# Mutating a minibinder against a bacterial uracil-DNA glycosylase-like domain-containing protein

Target sequence: MPHIHSFKAVSNAEARVLILGSMPGKESLRQHQYYAHPQNAFWKIMGELVGAHPSLPYAQRLGLLKSSGIALWDVLASCVRESSLDTHIREEIGNDFTAFFVQHPCITHVYFNGAKAEQSFKRFVLGKQKLPALEFARLPSTSPAHAGMHYADKLQAWQVVTRT

Starting binder: ESRYDRLYRNADDETRPREYPLGNGRKVRIYRKREDGRLRLFLEIYFPDGSTYEFSDDDDDDLDDFLEEDLGDENLRYFFR

Modelled complex:
Amino acid sequence: MPHIHSFKAVSNAEARVLILGSMPGKESLRQHQYYAHPQNAFWKIMGELVGAHPSLPYAQRLGLLKSSGIALWDVLASCVRESSLDTHIREEIGNDFTAFFVQHPCITHVYFNGAKAEQSFKRFVLGKQKLPALEFARLPSTSPAHAGMHYADKLQAWQVVTRT
Amino acid sequence: ESRYDRLYRNADDETRPREYPLGNGRKVRIYRKREDGRLRLFLEIYFPDGSTYEFSDDDDDDLDDFLEEDLGDENLRYFFR
Repeated sequence: MPHIHSFKAVSNAEARVLILGSMPGKESLRQHQYYAHPQNAFWKIMGELVGAHPSLPYAQRLGLLKSSGIALWDVLASCVRESSLDTHIREEIGNDFTAFFVQHPCITHVYFNGAKAEQSFKRFVLGKQKLPALEFARLPSTSPAHAGMHYADKLQAWQVVTRT
Repeated sequence: ESRYDRLYRNADDETRPREYPLGNGRKVRIYRKREDGRLRLFLEIYFPDGSTYEFSDDDDDDLDDFLEEDLGDENLRYFFR
């Protein structure tokens, strides 16, 4: 898979919070839906926090995020991944965040879903694009690969996305 | 040496997966497997309810999540002495 592309943001102009991943995972790309893997805790967490339960149709879940003031996007617009154990050769292109925040002037807080999202944002966006004043925090990854933290602890950490 | 390099170096082939506790009844099995002429690292997480989650070193977000959030310096000490 030489080139992958991230999805359009889920947002409206009234969004207060932006949640960022780095790039869609394999199952998300296959279904063309954010966080589509059934073991990913994202939609279970959003179910508890804003009613966007995994049992609801995807479009309805997106509507509940937006009505709760939550925007959803990824840091990278595109990349080429090479699975060499000796080296990682990547052609990573960040999304245009300057333009995004102009179109979403009510966003005050940006939360990274996991370490890779935060690292990518620091590498491709901070100090390279003009941004408004924003508060940043990393949240524990919702991926099942982040297995060292119990669901209840992830849910507790993620509650900040509704308290901004 | 990076955490990935240590994990890769200490892995064995798919017939001898190494198994490490992650706490709270969870564990990970790690092995190397040749696919499409390339030797790759595979990880299988086992949860107490019997479910599993599998990923490899070409799943960069999952690998980084595991390496940075679960496999800290203290866990590396227990994994590899």

All structures and binding effects here are computed estimates, and only experiments could confirm them.

## Alanine in place of Glu69

The binder's Glu69, in a loop, hydrogen bonds to the target's His146 and the backbone of Ala115 and Ser141. Predicted affinity increases sharply with alanine, and this candidate becomes the incumbent.

Ala69 only grazes the target's Ala147 and Gly148, but binder Asp65 now rests against Ala145 and His146, and binder Glu68 forms a salt bridge with Arg138. Removing a long, charged side chain probably lets the neighboring helix settle better.

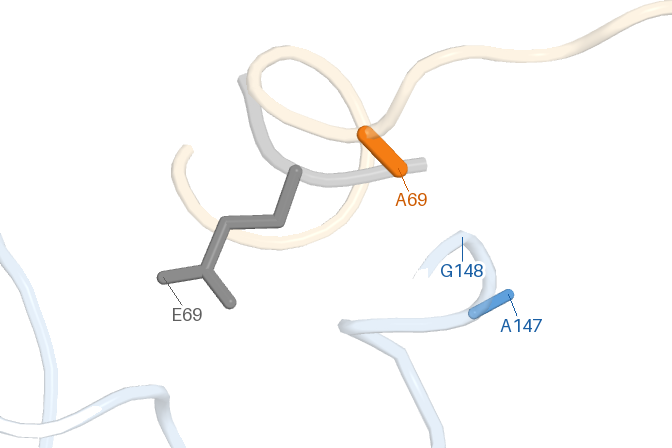
Alanine in place of Glu69 near target Ala147 and Gly148, with the old side chain gray, the new one orange and target residues blue. Each close-up shows one of several predicted models, with close polar atoms joined by dashes; some don't hold up in repeat predictions, and the text doesn't count them.

## Histidine in place of Arg38, serine in place of Phe47, isoleucine in place of Asp62, phenylalanine in place of Ala69

In the incumbent, Arg38 pairs with target Glu82, Phe47 leans on Gln39, Asp62 hydrogen bonds to Ser143, and Ala69 skims the surface. The candidate ranks far worse.

Phe69 reaches the target's His146 and Met149, but His38 and Ser47 find no steady partner, and Ile62 cannot make the hydrogen bond. Any of the four could be responsible.

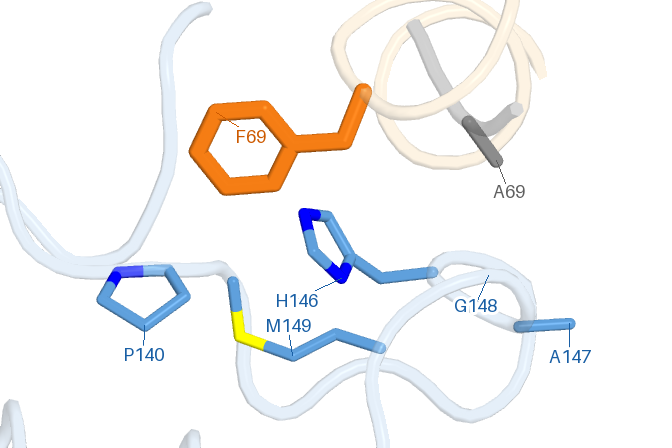
Phenylalanine in place of Ala69, with target Pro140 and His146 through Met149.

## Glutamate in place of Phe55

Phe55, on the binder's fourth strand, covers target Ala145. The calculation strongly disfavors the mutation.

Glu55 makes no lasting contact. A carboxylate is probably a poor substitute for a nonpolar ring over an alanine methyl group.

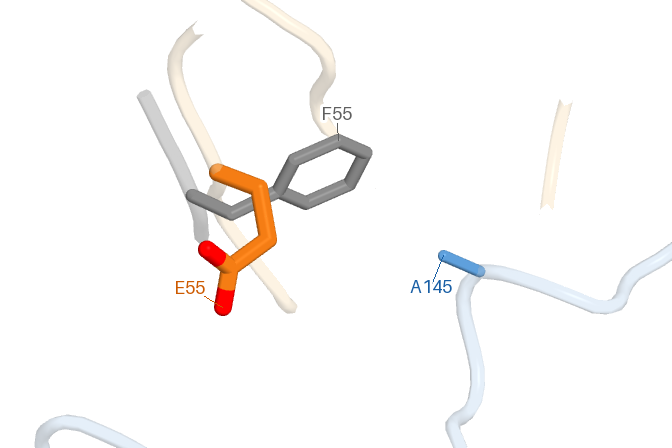
Glutamate in place of Phe55, beside target Ala145.

## Tryptophan in place of Phe47, asparagine in place of Asp58, glutamate in place of Asp60, asparagine in place of Asp70

Binder Phe47 touches target Gln39, Asp58 hydrogen bonds to the Ser83 backbone, Asp60 forms salt bridges with Arg90 and Lys116, and Asp70 brushes Gly148. By the model, this candidate is much less likely to bind.

Trp47 adds contacts and Asn58 keeps its bond, while Asn70 disengages and Glu60 turns toward target Ser83 and His88. Losing the salt bridges may matter, but no mutation is isolated.

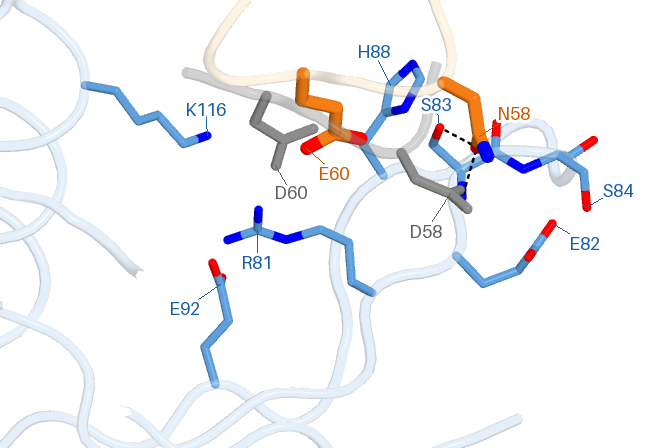
Glutamate in place of Asp60 and asparagine in place of Asp58, with target residues including Ser83, His88 and Lys116.

## Proline in place of Leu39, asparagine in place of Asp64, alanine in place of Phe66, glycine in place of Ala69

Binder Leu39 makes a backbone hydrogen bond with target Leu85, as Phe66 does with Ala145. Binder Asp64 and Ala69 touch the target only lightly. Predicted affinity decreases.

Ala66 keeps its backbone bond and Asn64 stays marginal, but Pro39 and Gly69 lose contact. Proline lacks a backbone NH and suits strands poorly, making it one plausible cause.

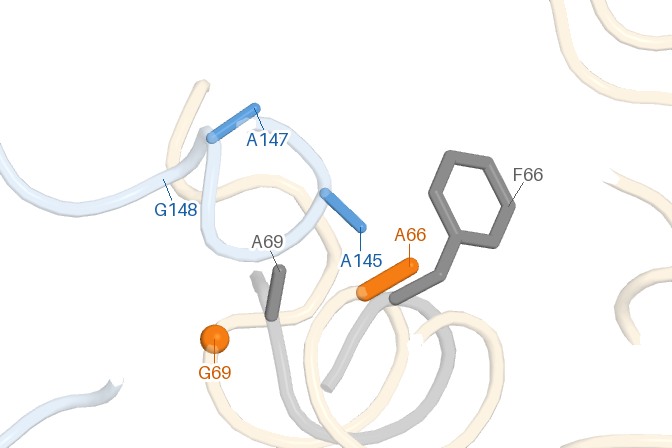
Glycine in place of Ala69 and alanine in place of Phe66, near target Ala145, Ala147 and Gly148.

## Glutamate in place of Leu39

Besides its backbone bond, Leu39 on the binder's third strand lays its side chain against target Leu85. This mutation is predicted to be harmful.

Glu39 holds neither contact, and binder Tyr8 also leaves Leu85. The charge probably disrupts a small hydrophobic cluster.

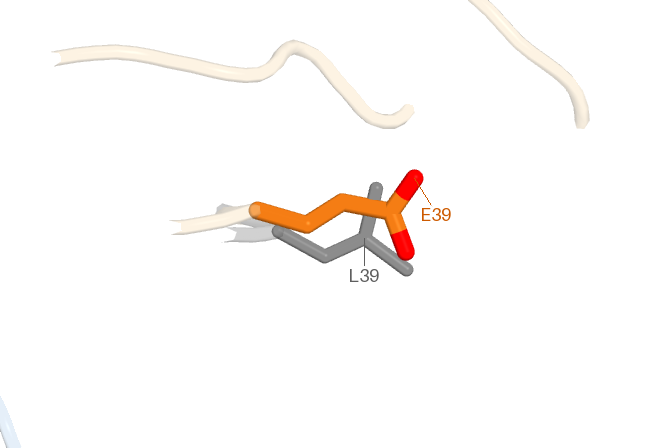
Glutamate in place of Leu39, with no target residue close enough to draw.

## Leucine in place of Arg40, arginine in place of Asp58, asparagine in place of Asp62, glutamate in place of Asp70

The binder's Arg40 rests on target Ser84, Asp58 bonds to the Ser83 backbone, Asp62 bonds to Ser143, and Asp70 grazes Gly148. The combination ranks much worse.

Asn62 preserves its contacts and Glu70 gains a hydrogen bond to the Gly148 backbone. Leu40 and Arg58 merely skim the target around Ser83, so a looser hold on that loop may be the cost.

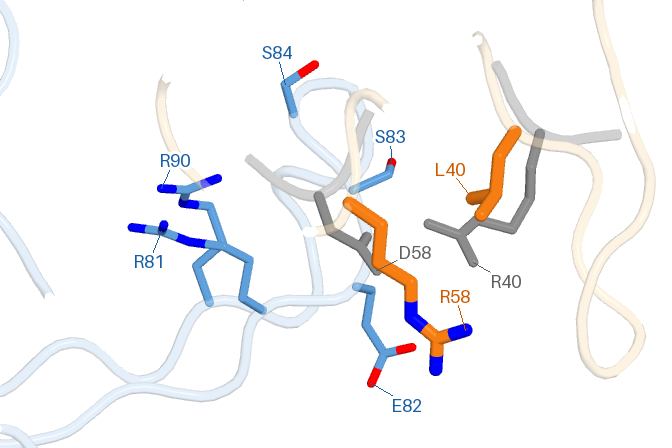
Arginine in place of Asp58 and leucine in place of Arg40, with target Arg81 through Ser84 and Arg90.

## Phenylalanine in place of Asp58

Asp58 sits in a binder loop, hydrogen bonded to the backbone of target Ser83. Predicted affinity decreases steeply.

Phe58 has no stable contact, and the binder shifts. The ring cannot supply a comparable hydrogen bond, which may release this edge of the interface.

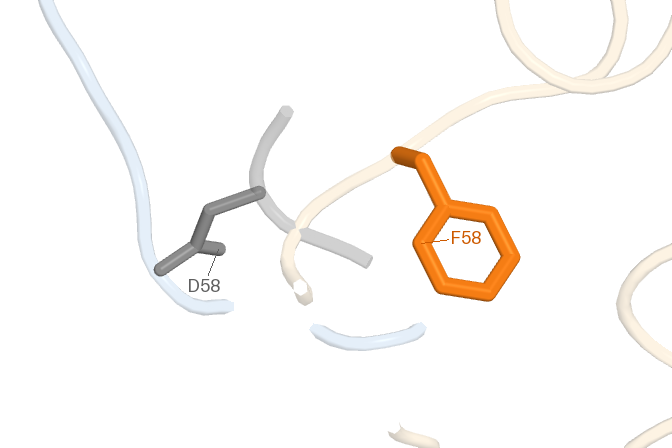
Phenylalanine in place of Asp58, with no target residue near enough to show.

## Glutamine in place of Asp49, histidine in place of Thr52, methionine in place of Tyr53, leucine in place of Asp65

Binder Asp49 brushes target Gln39, Thr52 bonds through its backbone to His37, and Tyr53 lies against His37 and Pro144. On the binder's second helix, Asp65 hydrogen bonds to Ser141 and touches Ala145 and His146. The calculation heavily disfavors this set.

No reliable binding arrangement emerges, so the new contacts cannot be read. Removing both the Tyr53 ring and the Asp65 carboxylate may be too much.

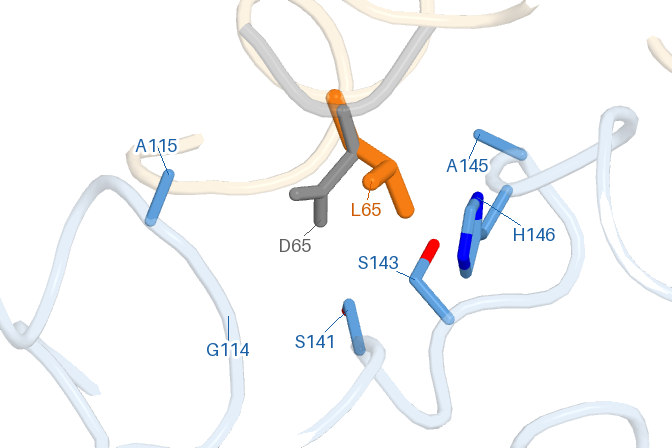
Leucine in place of Asp65, with target residues including Ser141, Ser143, Ala145 and His146.

## Tyrosine in place of Asp62

Asp62, on the same binder helix, hydrogen bonds to target Ser143 and touches Ala145. The model finds this candidate far less likely to bind.

Tyr62 still meets Ala145 but loses the hydrogen bond, although binder Asp65 picks up Ser143. The ring may be too bulky here.

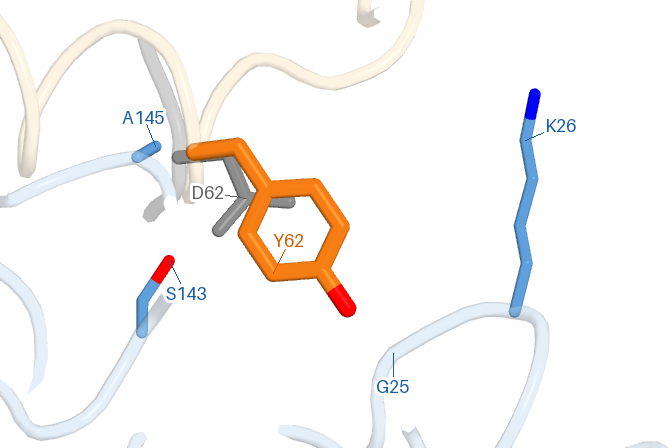
Tyrosine in place of Asp62, with target Gly25, Lys26, Ser143 and Ala145.

## Lysine in place of Asp59

The binder's loop residue Asp59 forms a salt bridge with target Lys26. The charge reversal ranks worse.

Lys59 pairs with target Glu82 instead, but also sits near Arg90. Repulsion there, along with the lost bridge, probably outweighs the new pairing.

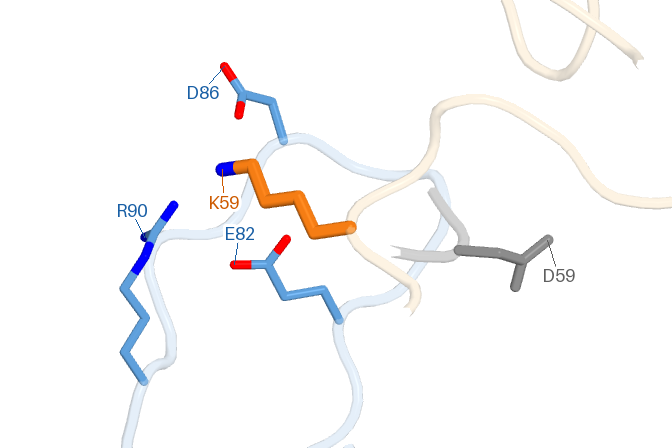
Lysine in place of Asp59, near target Glu82, Asp86 and Arg90.

## Tyrosine in place of Asp58

This mutation again replaces the binder aspartate that bonds to the backbone of target Ser83. It is predicted to be harmful, though less so than phenylalanine.

Tyr58 hydrogen bonds to the backbone of target Ser83 and Ser84, while binder Tyr8 loses Ser84 and Leu85. The hydroxyl may partly make up for an awkwardly large ring.

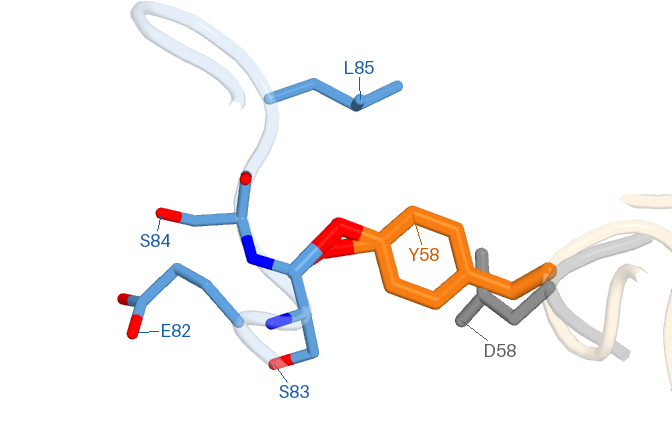
Tyrosine in place of Asp58, beside target Glu82 through Leu85.

## Aspartate in place of Tyr8, valine in place of Leu39, glutamate in place of Asp61, tyrosine in place of Phe66

Binder Tyr8 and Leu39 both press on target Leu85, Asp61 contacts Ser22 and Lys116, and Phe66 bonds backbone to backbone with Ala145. Predicted affinity decreases markedly.

Glu61 keeps its partners, but Asp8 and Val39 disengage and Tyr66 loses the backbone bond. The cost cannot be divided among them.

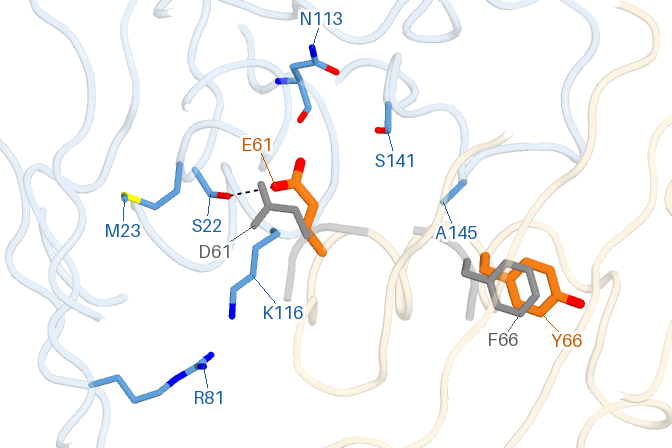
Glutamate in place of Asp61 and tyrosine in place of Phe66, with target residues including Ser22, Lys116 and Ala145.

## Tyrosine in place of Arg38

Arg38, on the binder's third strand, touches target Ser84 and forms a salt bridge with Glu82. This candidate ranks far worse.

Tyr38 lies against target Leu85 instead, which apparently does not repay the lost charge pair.

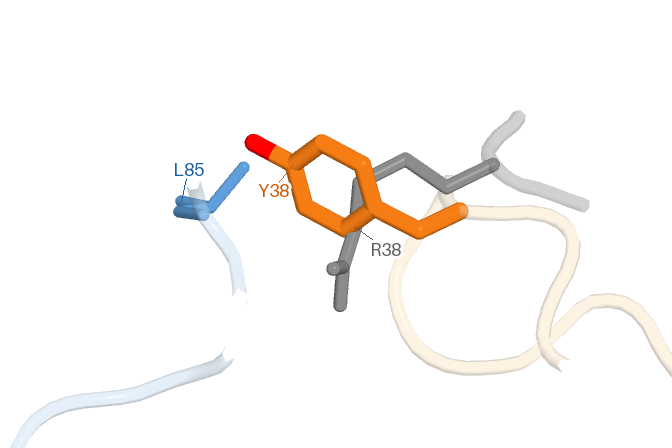
Tyrosine in place of Arg38, next to target Leu85.

## Tyrosine in place of Phe55

This mutation adds a hydroxyl to the binder ring covering target Ala145. It is predicted to be very harmful.

Tyr55 still covers Ala145, so the contacts do not explain the result. Burying an unpaired hydroxyl is one possibility.

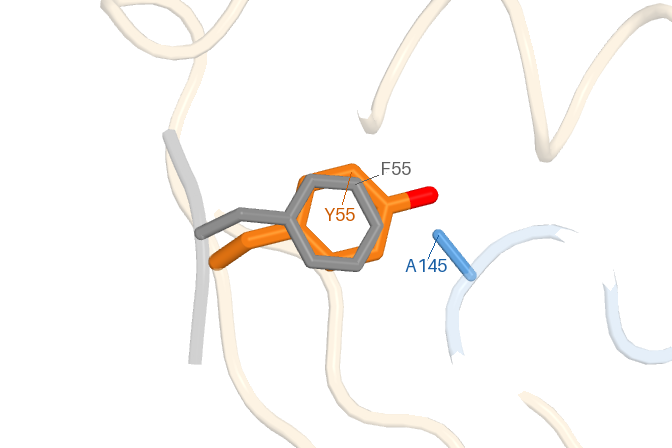
Tyrosine in place of Phe55, against target Ala145.

## Aspartate in place of Asn24, isoleucine in place of Thr52, glutamate in place of Asp60, lysine in place of Asp64

Binder Asn24 hydrogen bonds to target His150, Thr52 bonds through its backbone to His37, Asp60 bridges Arg90 and Lys116, and Asp64 grazes Lys116 and Gln119. The calculation favors this candidate, and all four mutations pass into the new incumbent.

The binder shifts. Asp24 rests on target His150 and bonds to the Tyr151 backbone, while Lys64 lies along Lys116 and bonds to Gln119. Binder Phe66 gains Ala147, and Asp73 gains His150. These additions may outweigh what Ile52 and Glu60 give up, but no single mutation can take the credit.

Binder Tyr8 lets go of target Ser84, as in many lower-ranked candidates, so that loss alone is a poor guide.

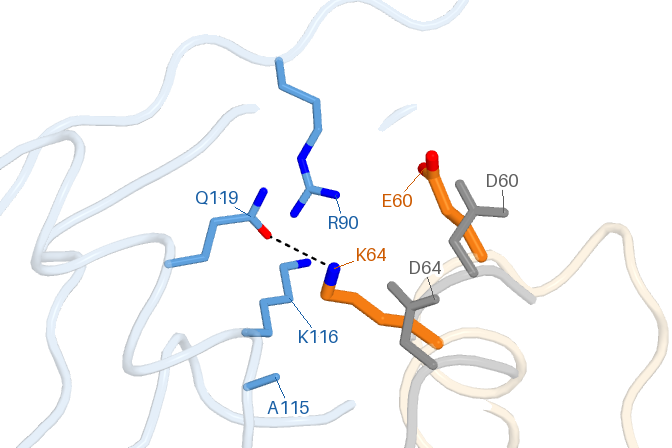
Glutamate in place of Asp60 and lysine in place of Asp64, with target Arg90, Ala115, Lys116 and Gln119.

## Tyrosine in place of Arg26

Arg26, on the binder's second strand, hydrogen bonds to the backbone of target Ala147 and Met149. Against the new incumbent, predicted affinity decreases sharply.

Tyr26 finds no steady partner, and binder Phe66 and Asp73 lose their recent gains. A rigid ring probably cannot replace arginine's reach and multiple hydrogen bond donors.

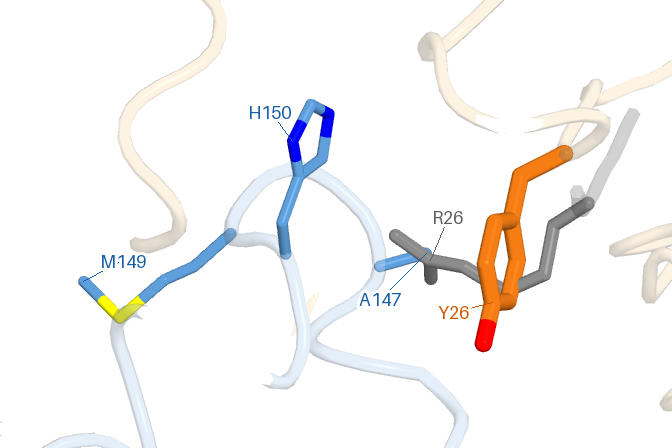
Tyrosine in place of Arg26, with target Ala147, Met149 and His150.

## Lysine in place of Gly23

Gly23, in a binder loop, hydrogen bonds through its backbone to target His150. By the model, lysine makes the design less likely to bind.

Lys23 makes no stable contact, the binder moves, and its Arg26 loses the bond to target Ala147. The turn may depend on glycine's backbone freedom.

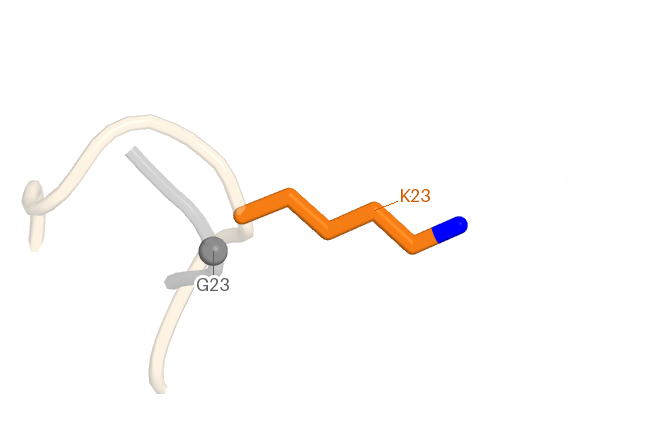
Lysine in place of Gly23, with no target residue within drawing distance.

## The final design and what the target wants

The best design overall carries Asp24, Ile52, Glu60, Lys64 and Ala69. It ranks far better than the start, and its interface is confidently predicted.

Final binder: ESRYDRLYRNADDETRPREYPLGDGRKVRIYRKREDGRLRLFLEIYFPDGSIYEFSDDDEDDLKDFLEADLGDENLRYFFR

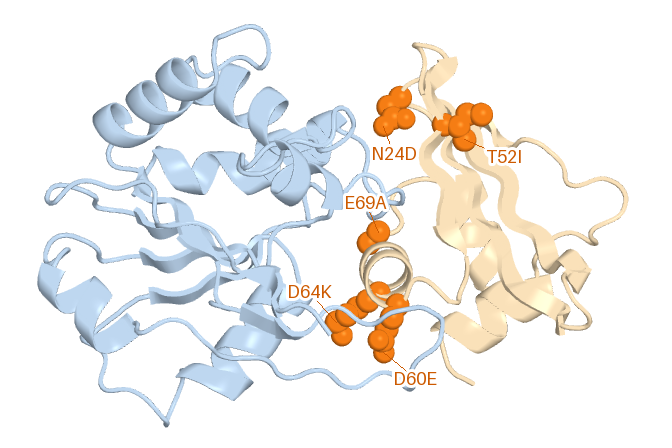
The final complex, with the target pale blue, the binder pale orange and the mutated side chains as orange spheres.

The predictions favor a close fit around the target loop from Ser143 to His150. Its Pro144, Ala145 and Ala147 take nonpolar cover from binder Ile45, Phe47, Tyr53, Phe55 and Phe66, and position 55 prefers phenylalanine to either polar substitute. The loop's polar groups take hydrogen bonds from binder Gly23, Arg26, Asp65 and Asp73. Small side chains suit this fit, with alanine favored over glutamate at binder position 69 and aspartate over tyrosine at 62.

Beside that loop, target Lys116 and Gln119 are met by binder Asp61 and Lys64, though the lysine is favored only as part of a group. Binder Arg38, Leu39, Asp58 and Asp59 are also best kept, although their contacts come from the earlier pose and are absent from the final one.

The calculations advise against replacing hydrogen-bonding charged residues with aromatic rings, putting charge at hydrophobic contacts, and swapping the binder's Gly23 for lysine.